An arginine on a surface loop, just past a glycine-rich stretch, is the most distinctive residue of this site on a Vibrio acetylxylan esterase. It lies among loops that also carry other arginines, several acids and some hydrophobic side chains. Facing them is a helical minibinder of 63 residues.

Target sequence: MRAIHSLSELSLAAILHPLEQDGIVTERALMEVNDAQPPLRDPHRLISNISHPELLEFQPQQDNGHAILIIPGGGYQFVSIDNEGIEVAKGLSSMGYHAFCLNYRLPNNNDGSDLEELTPIVDARAALSVVRQLAPKAKVGVMGFSAGGHLAGWLSTDKRSSRPDFTCLMYPVVSMTSDFTHLGTYENVVNALHDAQQVSLLSIDKRISSDVAPMFIMHAKDDEVVVAEHSIKLHHALLAASVPSELTLFERGGHGFGAYVREGSDAKGWLQRFDDWVHNLDMDQ

Starting binder: LQELVDRYARELGAMVASLRLTPEERAEAERLISAMKNSKIEYLVHMYAYDAKHDLENVARRQ

Here is the predicted structure of the unmutated complex.
């Protein structure tokens, strides 16, 4: 594990935007990078101890009129920046999307009791605002993975700031109150809020109302890390609120594949399914 | 974490032992199982184990 102060130290072929914050950026701002063992999926970096949030911009080759804020997963313990961020953004930019990957701060003991001031929520709101400033003519979507799907769902149901125009959730954490909740994600939020009762207010399915923008949800039935019941429960809430939505359940795909879909996986082509869905939304306007 | 690793190692070991693997298939499965056993992060343990199991199931379907 190595210490870094910015994603620019990772030699990324992207435009880096530090996100503005109230307060002082200290000279001791640190990130920790955990490089995975070299699997067939490369690179695979997990970032922790983030003290200053950053946004990576991937400009489109041929602009298709859409911008995407990408929110990686990692159980609110890490940011899985490659497979659920950078490599997805590269795929989207090659399809004409103005893609942005968020390196958000993780929940910590300094967040206190105010749900609306959880650091990942603050950072996601700031990121969406910056995306709209950098892509002012675009329809702006959000795409979130695992715990980043929970954060994307929060943005999509936000009551205090503007929401994305559409949402894609990949194997998302949704429920903080069900017996099938992802315990690690739940615990990381509980530790930050100092009040377990407030964590139940973070269940995205309970935040759905008729003014939520369209959502596309994809999940593998064989996911043993975040069970597909999360996505099923959310889809039922969207249907009950008459929100345009689609749920795709893959038979085999597991958890956390992101850009790295293994040969023979039923999740193969999920990014093309997303693109098809976005263009269908345009036709239905 | 170690209990999770031990459970996956037993499952995957049984699959490797029961299948006819090419040298390439065996090398890849053993590489993934080794990466899983060496991981200190539960997320990576699940990822490596799933990849190994996925590959071995594809082999099993051919036999």
């Amino acid at each position: 594990m190595r210490a870094i102060h910015s994603l620019s130290e990772l030699s990324l072929a992207a435009i880096l935007h530090p996100l503005e914050q109230d307060g002082i950026v200290t000279e001791r701002a640190l990130m920790e990078v955990n490089d995975a063992q070299p699997p067939l999926r490369d690179p695979h970096r997990l970032i922790s101890n983030i003290s200053h949030p950053e946004l990576l911009e991937f400009q489109p080759q041929q602009d298709n009129g859409h911008a995407i804020l990408i929110i990686p997963g990692g159980g609110y313990q890490f940011v899985s920046i490659d497979n659920e961020g950078i490599e997805v953004a590269k795929g989207l930019s090659s399809m004409g999307y103005h893609a942005f990957c968020l390196n958000y701060r993780l929940p910590n003991n300094n967040d206190g009791s105010d749900l609306e001031e959880l650091t990942p929520i603050v950072d996601a709101r700031a990121a969406l605002s910056v995306v709209r400033q950098l892509a002012p003519k675009a329809k702006v979507g959000v795409m979130g993975f695992s715990a980043g799907g929970h954060l994307a769902g929060w943005l999509s149901t936000d009551k205090r700031s503007s929401r994305p125009d559409f949402t894609c959730l990949m194997y998302p954490v949704v429920s903080m109150t069900s017996d099938f909740t992802h315990l690690g994600t739940y615990e990381n939020v509980v530790n930050a809020l100092h009040d377990a009762q407030q964590v139940s207010l973070l269940s995205i399915d309970k935040r759905i109302s008729s003014d939520v923008a369209p959502m596309f949800i994809m999940h593998a039935k064989d996911d043993e890390v975040v069970v597909a019941e999360h996505s099923i429960k959310l889809h039922h809430a969207l249907l009950a609120a008459s929100v345009p939505s689609e749920l795709t359940l893959f038979e085999r795909g597991g958890h956390g594949f992101g850009a790295y879909v293994r040969e023979g996986s039923d999740a193969k082509g999920w990014l093309q399914r997303f693109d098809d869905w976005v263009h269908n939304l345009d036709m239905d306007q | 974490l170690q209990e999770l690793v031990d459970r996956y190692a037993r499952e995957l070991g049984a699959m490797v032992a029961s299948l006819r693997l090419t040298p390439e298939e065996r090398a890849e499965a053993e590489r993934l199982i080794s990466a899983m056993k060496n991981s200190k992060i539960e997320y990576l343990v699940h990822m490596y184990a799933y990849d190994a199991k996925h590959d071995l199931e594809n082999v099993a379907r051919r036999q």

The structures and outcomes here are all computed predictions, and none is a laboratory measurement.

That arginine is the target's Arg262, and at the start it forms salt bridges with the binder's Glu28, Asp51 and Asp55. Most contacts come from the binder's third helix, which runs from Leu44, against the target's Ala36 and Leu46, to Arg61, near the target's Arg252. Edits always refer to the binder, and each variant is built on the running best.

The first variant pairs E28D with D55N, and its predicted affinity falls far below that of the starting design. Both original side chains form salt bridges with the target's Arg262. Aspartate keeps the charge at position 28 but shortens its reach, while asparagine removes the charge at 55. Weaker pairing with the arginine is a plausible cause, but the variant has no reliable pose in which to check. The starting design stays.

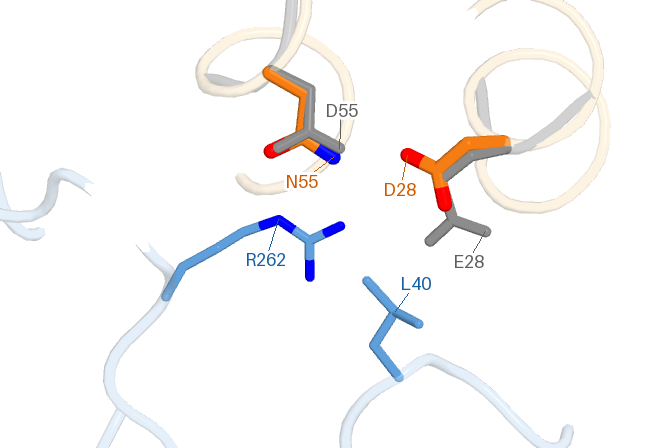
D55N and E28D near the target's Leu40 and Arg262, with the variant laid onto the earlier pose, old side chains in gray, new ones in orange and target residues in blue. In every panel, a dashed line is a polar contact in that particular model; the text counts only contacts that most of the models share.

Following R31M and H54F, the complex shows improved predicted binding. Met31 rests on the target's Pro39 just as the arginine did. At position 54, histidine lay against the target's Arg252, Arg262 and Ser265, hydrogen bonding to Arg252 and the Glu263 backbone. Phenylalanine gives up those bonds, keeps the packing and extends it to Gly264. A nonpolar ring may suit a surface made of arginine side chains and exposed backbone, although the edits come together and the binder's Tyr43 also gains a hydrogen bond to the target's Gly256 backbone. Both edits are carried forward.

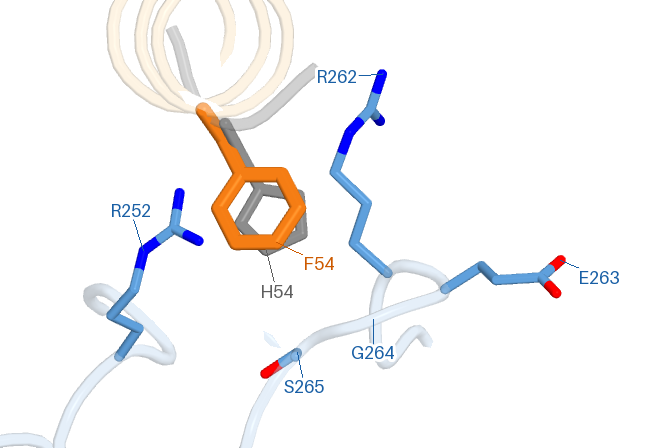
H54F beside the target's Arg252, Arg262, Glu263, Gly264 and Ser265.

With Y50H and F54E, the design is predicted to be a far worse binder than the running best. Tyr50 had packed and hydrogen bonded against the target's Asp222, Gly253 and Gly254, and Phe54 had covered the neighboring arginines. Histidine is a smaller ring and glutamate has none, so much of that flat contact surface is presumably gone. No dependable pose emerges, and the blame cannot be divided.

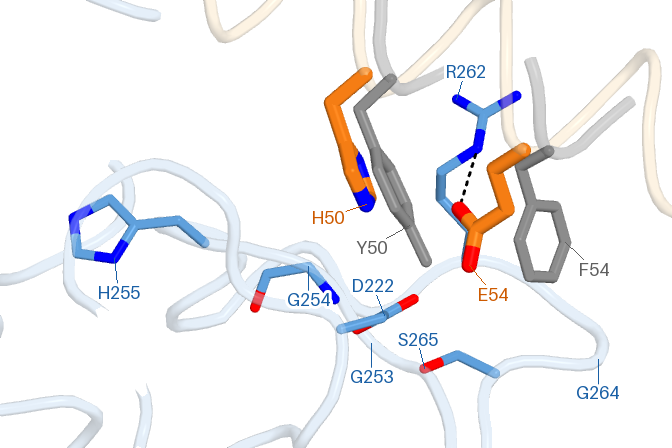
Y50H and F54E with the target's Asp222, Gly253 to His255, Arg262, Gly264 and Ser265.

Incorporating L44F is expected to boost affinity. Leucine touched the target's Ala36 and Leu46, and phenylalanine keeps these while reaching Asp35 and Leu40 too. The larger side chain seems to fill this partly hydrophobic patch more completely. Elsewhere, the binder's Tyr48 settles against the target's Pro38 and its Asp51 against Arg41, while Tyr43 loses its new hydrogen bond. L44F joins the running best.

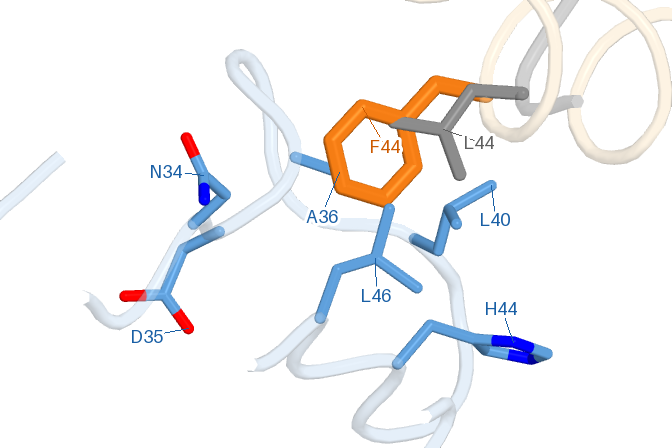
L44F among the target's Asn34, Asp35, Ala36, Leu40, His44 and Leu46.

The variant with E28Q and R61K is predicted to bind about as well as the running best. Glu28, which by now pairs with the target's Arg41, loses steady contact when it becomes glutamine. Lys61 leaves a positive charge near the target's Arg252, as arginine did. The salt bridge from position 28 thus looks dispensable here, and neither edit is kept.

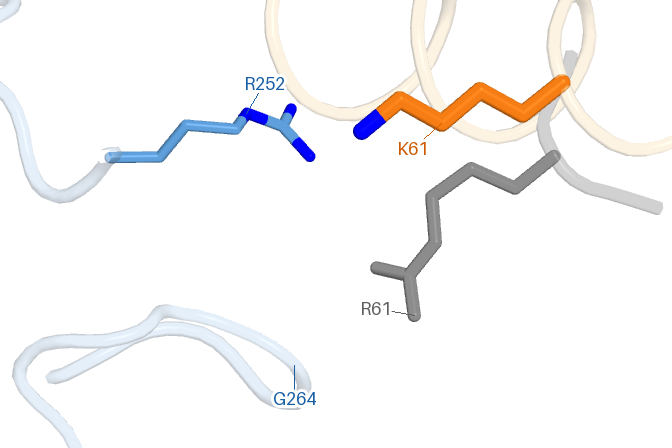
R61K near the target's Arg252 and Gly264.

For F54Q, the prediction is a steep decline in affinity from the running best. Phenylalanine lay across the target's Arg252, Gly253, Arg262, Gly264 and Ser265, whereas glutamine only grazes Arg252. Because this edit stands alone, it shows how much rests on position 54. A flexible polar side chain apparently cannot replace the broad face of a ring, even though it could in principle form hydrogen bonds.

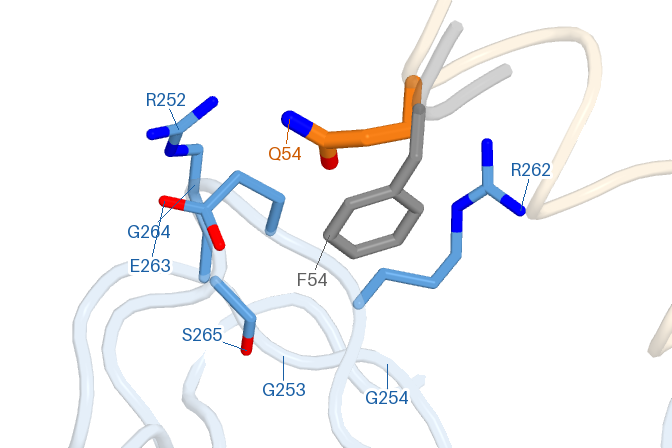
F54Q against the target's Arg252 to Gly254 and Arg262 to Ser265.

After N58L, the modelled complex shows impaired binding. The binder's Asn58 was hydrogen bonded to the backbone of the target's Glu263. Leucine cannot make that bond and merely brushes Arg252, so it appears to give up a polar contact without earning useful packing in return. Asn58 stays.

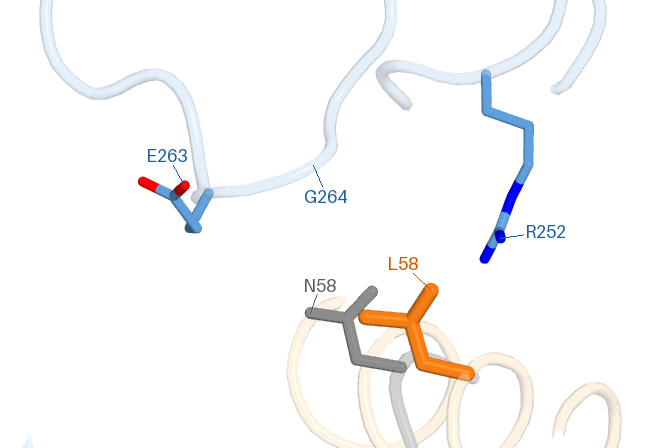
N58L near the target's Arg252, Glu263 and Gly264.

The L32K variant comes out as good a binder as the running best in the prediction. Leu32, on the second helix, had only a glancing contact with the target's Arg41. Lysine brings a positive charge near Arg262, which should be unfavorable, but a flexible side chain at the rim can probably keep its charge in solvent. The edit is not retained.

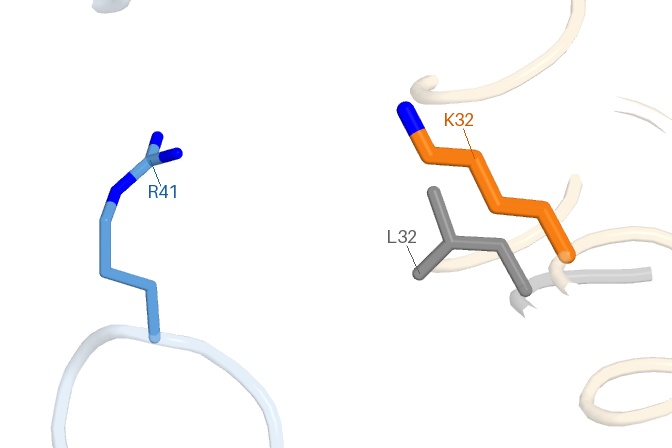
L32K beside the target's Arg41.

Introducing F44R is not expected to alter affinity appreciably. The ring's packing on the target's Asp35, Ala36 and Leu40 is lost. Arginine still lies against Leu46, however, and adds a salt bridge to Asp35 and a hydrogen bond to the backbone of the target's His44. These polar contacts seem to compensate, which suggests that the patch can be satisfied in more than one way. The running best keeps Phe44.

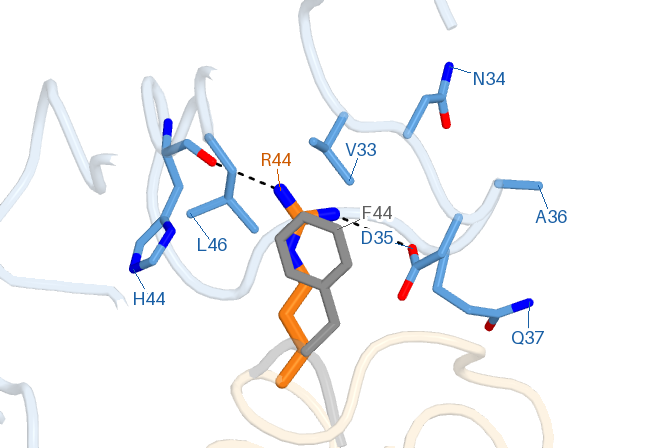
F44R with the target's Val33 to Gln37, His44 and Leu46.

Carrying F44N and Y50F, the next variant is predicted to bind less avidly than the running best. Asn44 hydrogen bonds to the target's Asn34 and Asp35 and touches Leu40, but no longer reaches Ala36 or Leu46. Tyr50, which in the running best packs on the target's Gly254, His255 and Arg262, becomes a phenylalanine lying on Gly253 and Gly254. The binder's loop, from Ser39 to Ile41, gains hydrogen bonds to Asp35, yet these evidently do not make up the difference. Either the smaller side chain at 44 or the missing hydroxyl at 50 could be responsible.

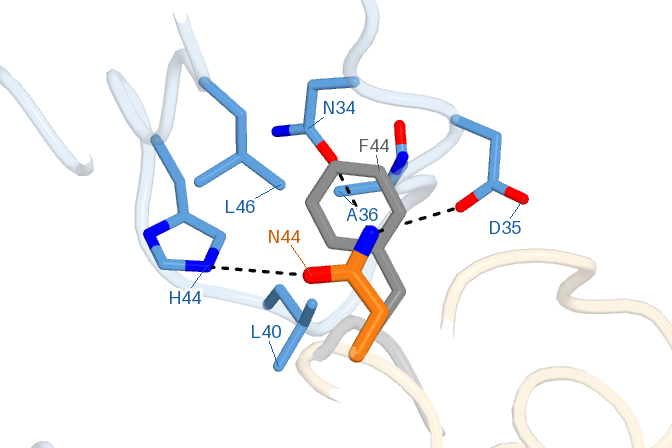
F44N among the target's Asn34, Asp35, Ala36, Leu40, His44 and Leu46.

F44L together with D55Y brings a decline in computed affinity. Back at leucine, position 44 packs only on the target's Ala36. Tyr55 loses the salt bridge that the aspartate was making with the target's Arg41 and finds no lasting contact of its own. Since the first edit undoes an earlier gain, it may account for the decline without any help from the second.

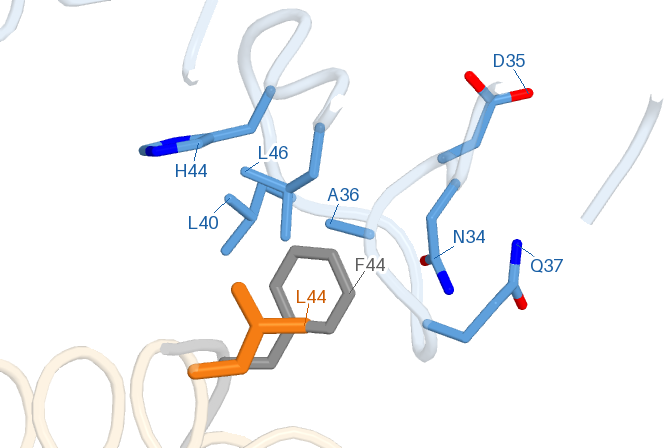
F44L with the target's Asn34 to Gln37, Leu40, His44 and Leu46.

Following K53M and N58L, predicted binding is severely impaired. Methionine removes the salt bridge between the binder's Lys53 and the target's Glu224, and Leu58 again forfeits the hydrogen bond to the Glu263 backbone. The binder's Phe54 also slips off Arg252. The binder's Arg7 picks up Glu224, but without rescuing the result. The loss is larger than with N58L alone, which suggests that the lysine contributes, at least once Asn58 is gone.

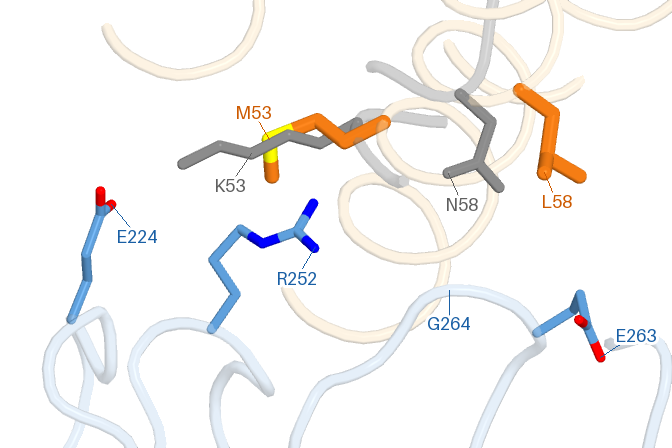
N58L and K53M with the target's Glu224, Arg252, Glu263 and Gly264.

As modelled, the Y50E variant is about as good a binder as the running best. Tyrosine packed on the target's Gly254, His255 and Arg262. Glutamate stays against Gly254, hydrogen bonds to the His255 backbone and forms a salt bridge with Arg262. It appears long enough to replace ring packing with polar contacts, so an aromatic is not obligatory here. With nothing gained, Tyr50 remains.

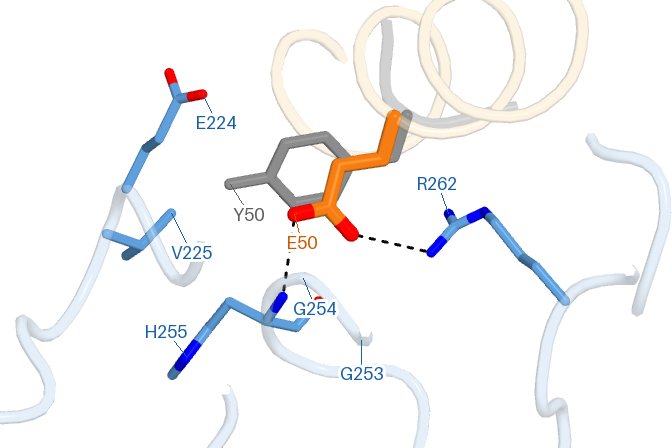
Y50E near the target's Glu224, Val225, Gly253 to His255 and Arg262.

Combining Y50D with F54T is predicted to reduce affinity sharply. Aspartate, shorter than the tolerated glutamate, scarcely reaches the target's His255 and makes no salt bridge. Of everything that Phe54 covered, threonine keeps only Arg262. The result fits the earlier cost of losing the ring at 54, although the short acid at 50 may add to it.

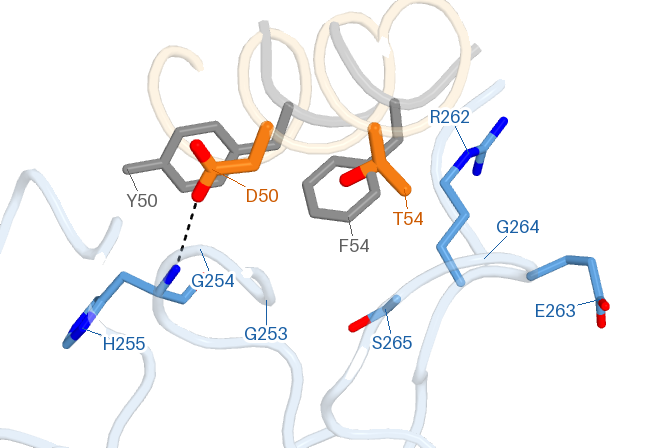
F54T and Y50D against the target's Gly253 to His255 and Arg262 to Ser265.

The E57D variant is expected to bind much as the running best does. Glu57 both packed against the target's Arg252 and formed a salt bridge with it. Aspartate loses the packing but keeps the bridge, so length seems to matter little at this position. The edit is not carried forward.

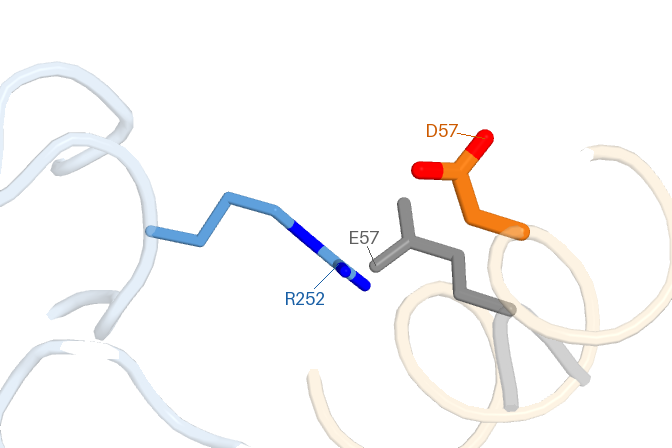
E57D beside the target's Arg252.

For L1M with M31R, the prediction is an improvement in affinity over the running best. Position 1 makes no steady contact with the target before or after. Met31 only brushed the target's Pro38, and the restored arginine only brushes Leu40. Nearby, the binder's Ser39 gains a hydrogen bond to the target's Asp35, and its Ile41 trades Phe78 for Val33. The contacts of the edited residues do not explain the gain, and neither edit can be credited alone. Both are kept.

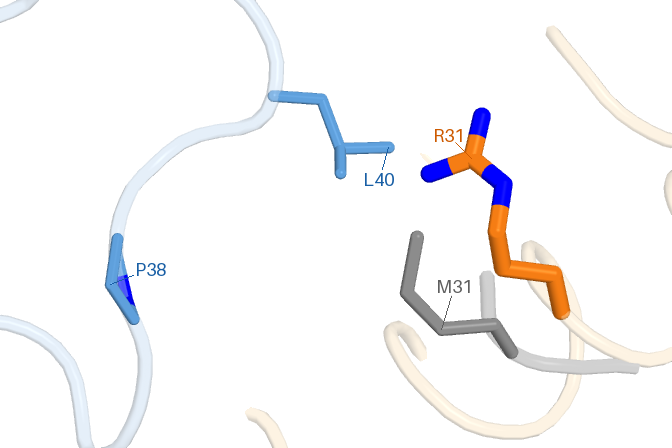
M31R near the target's Pro38 and Leu40.

With Y48N and D51Q, the modelled complex shows greatly impaired binding. Tyr48 packed on the target's Leu40, whereas asparagine makes only faint contact with Pro39 and Leu40. Gln51 still lies against the target's Arg41 and Arg262 but cannot form the salt bridges that the aspartate made with both. Contacts from the binder's Ser39 and Phe44 to Asp35 disappear too. Losing a charge between the arginines is a likely cause, though the missing ring could matter as well, and the edits are dropped.

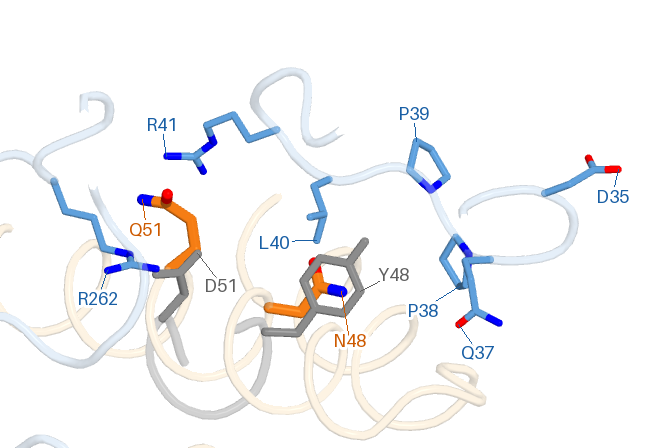
D51Q and Y48N with the target's Asp35, Gln37 to Arg41 and Arg262.

The best design overall is therefore the one reached with L1M and M31R. With position 31 back at arginine, it differs from the start by L1M, L44F and H54F. It is predicted to bind far better than the starting design, and its interface is modelled with confidence.

Final binder: MQELVDRYARELGAMVASLRLTPEERAEAERLISAMKNSKIEYFVHMYAYDAKFDLENVARRQ

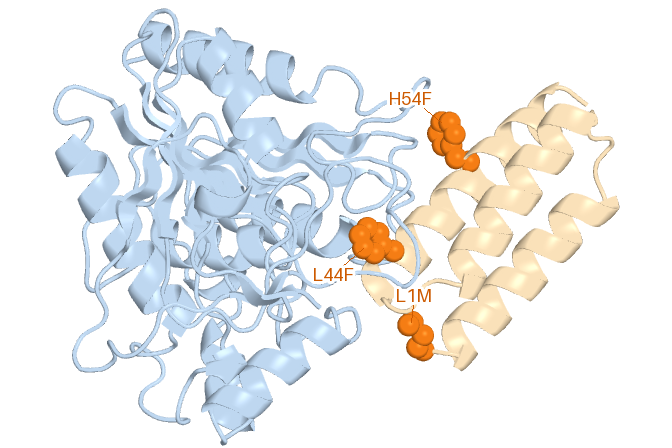
The whole final complex, with the target in pale blue, the binder in pale orange and the side chains that differ from the start as orange spheres.

What the predictions favor against this target is a helix with large side chains at well-separated patches and polar partners for the charges around them. The clearest preference is for a ring at binder position 54, best met here by phenylalanine, across the target's Arg252, Arg262, Gly264 and Ser265. Position 44 needs a side chain large enough to span from the target's Asp35 to Leu46, and phenylalanine and arginine do about equally well. Position 50 takes tyrosine or glutamate against the loop around the target's Gly254, and position 58 prefers asparagine, which can hydrogen bond, to leucine.

The predictions also favor keeping the binder's Asp51 and Asp55 facing the target's Arg41 and Arg262, Lys53 facing Glu224, and Tyr48 on Leu40, though that evidence comes only from paired edits. Either acid serves at 57 opposite Arg252, and positions 28, 32 and 61 tolerate some change. The things to avoid are trading the ring at 54 for a non-aromatic polar side chain, shrinking position 44, and replacing the third helix's salt bridges and hydrogen bonds with side chains that offer little packing in return.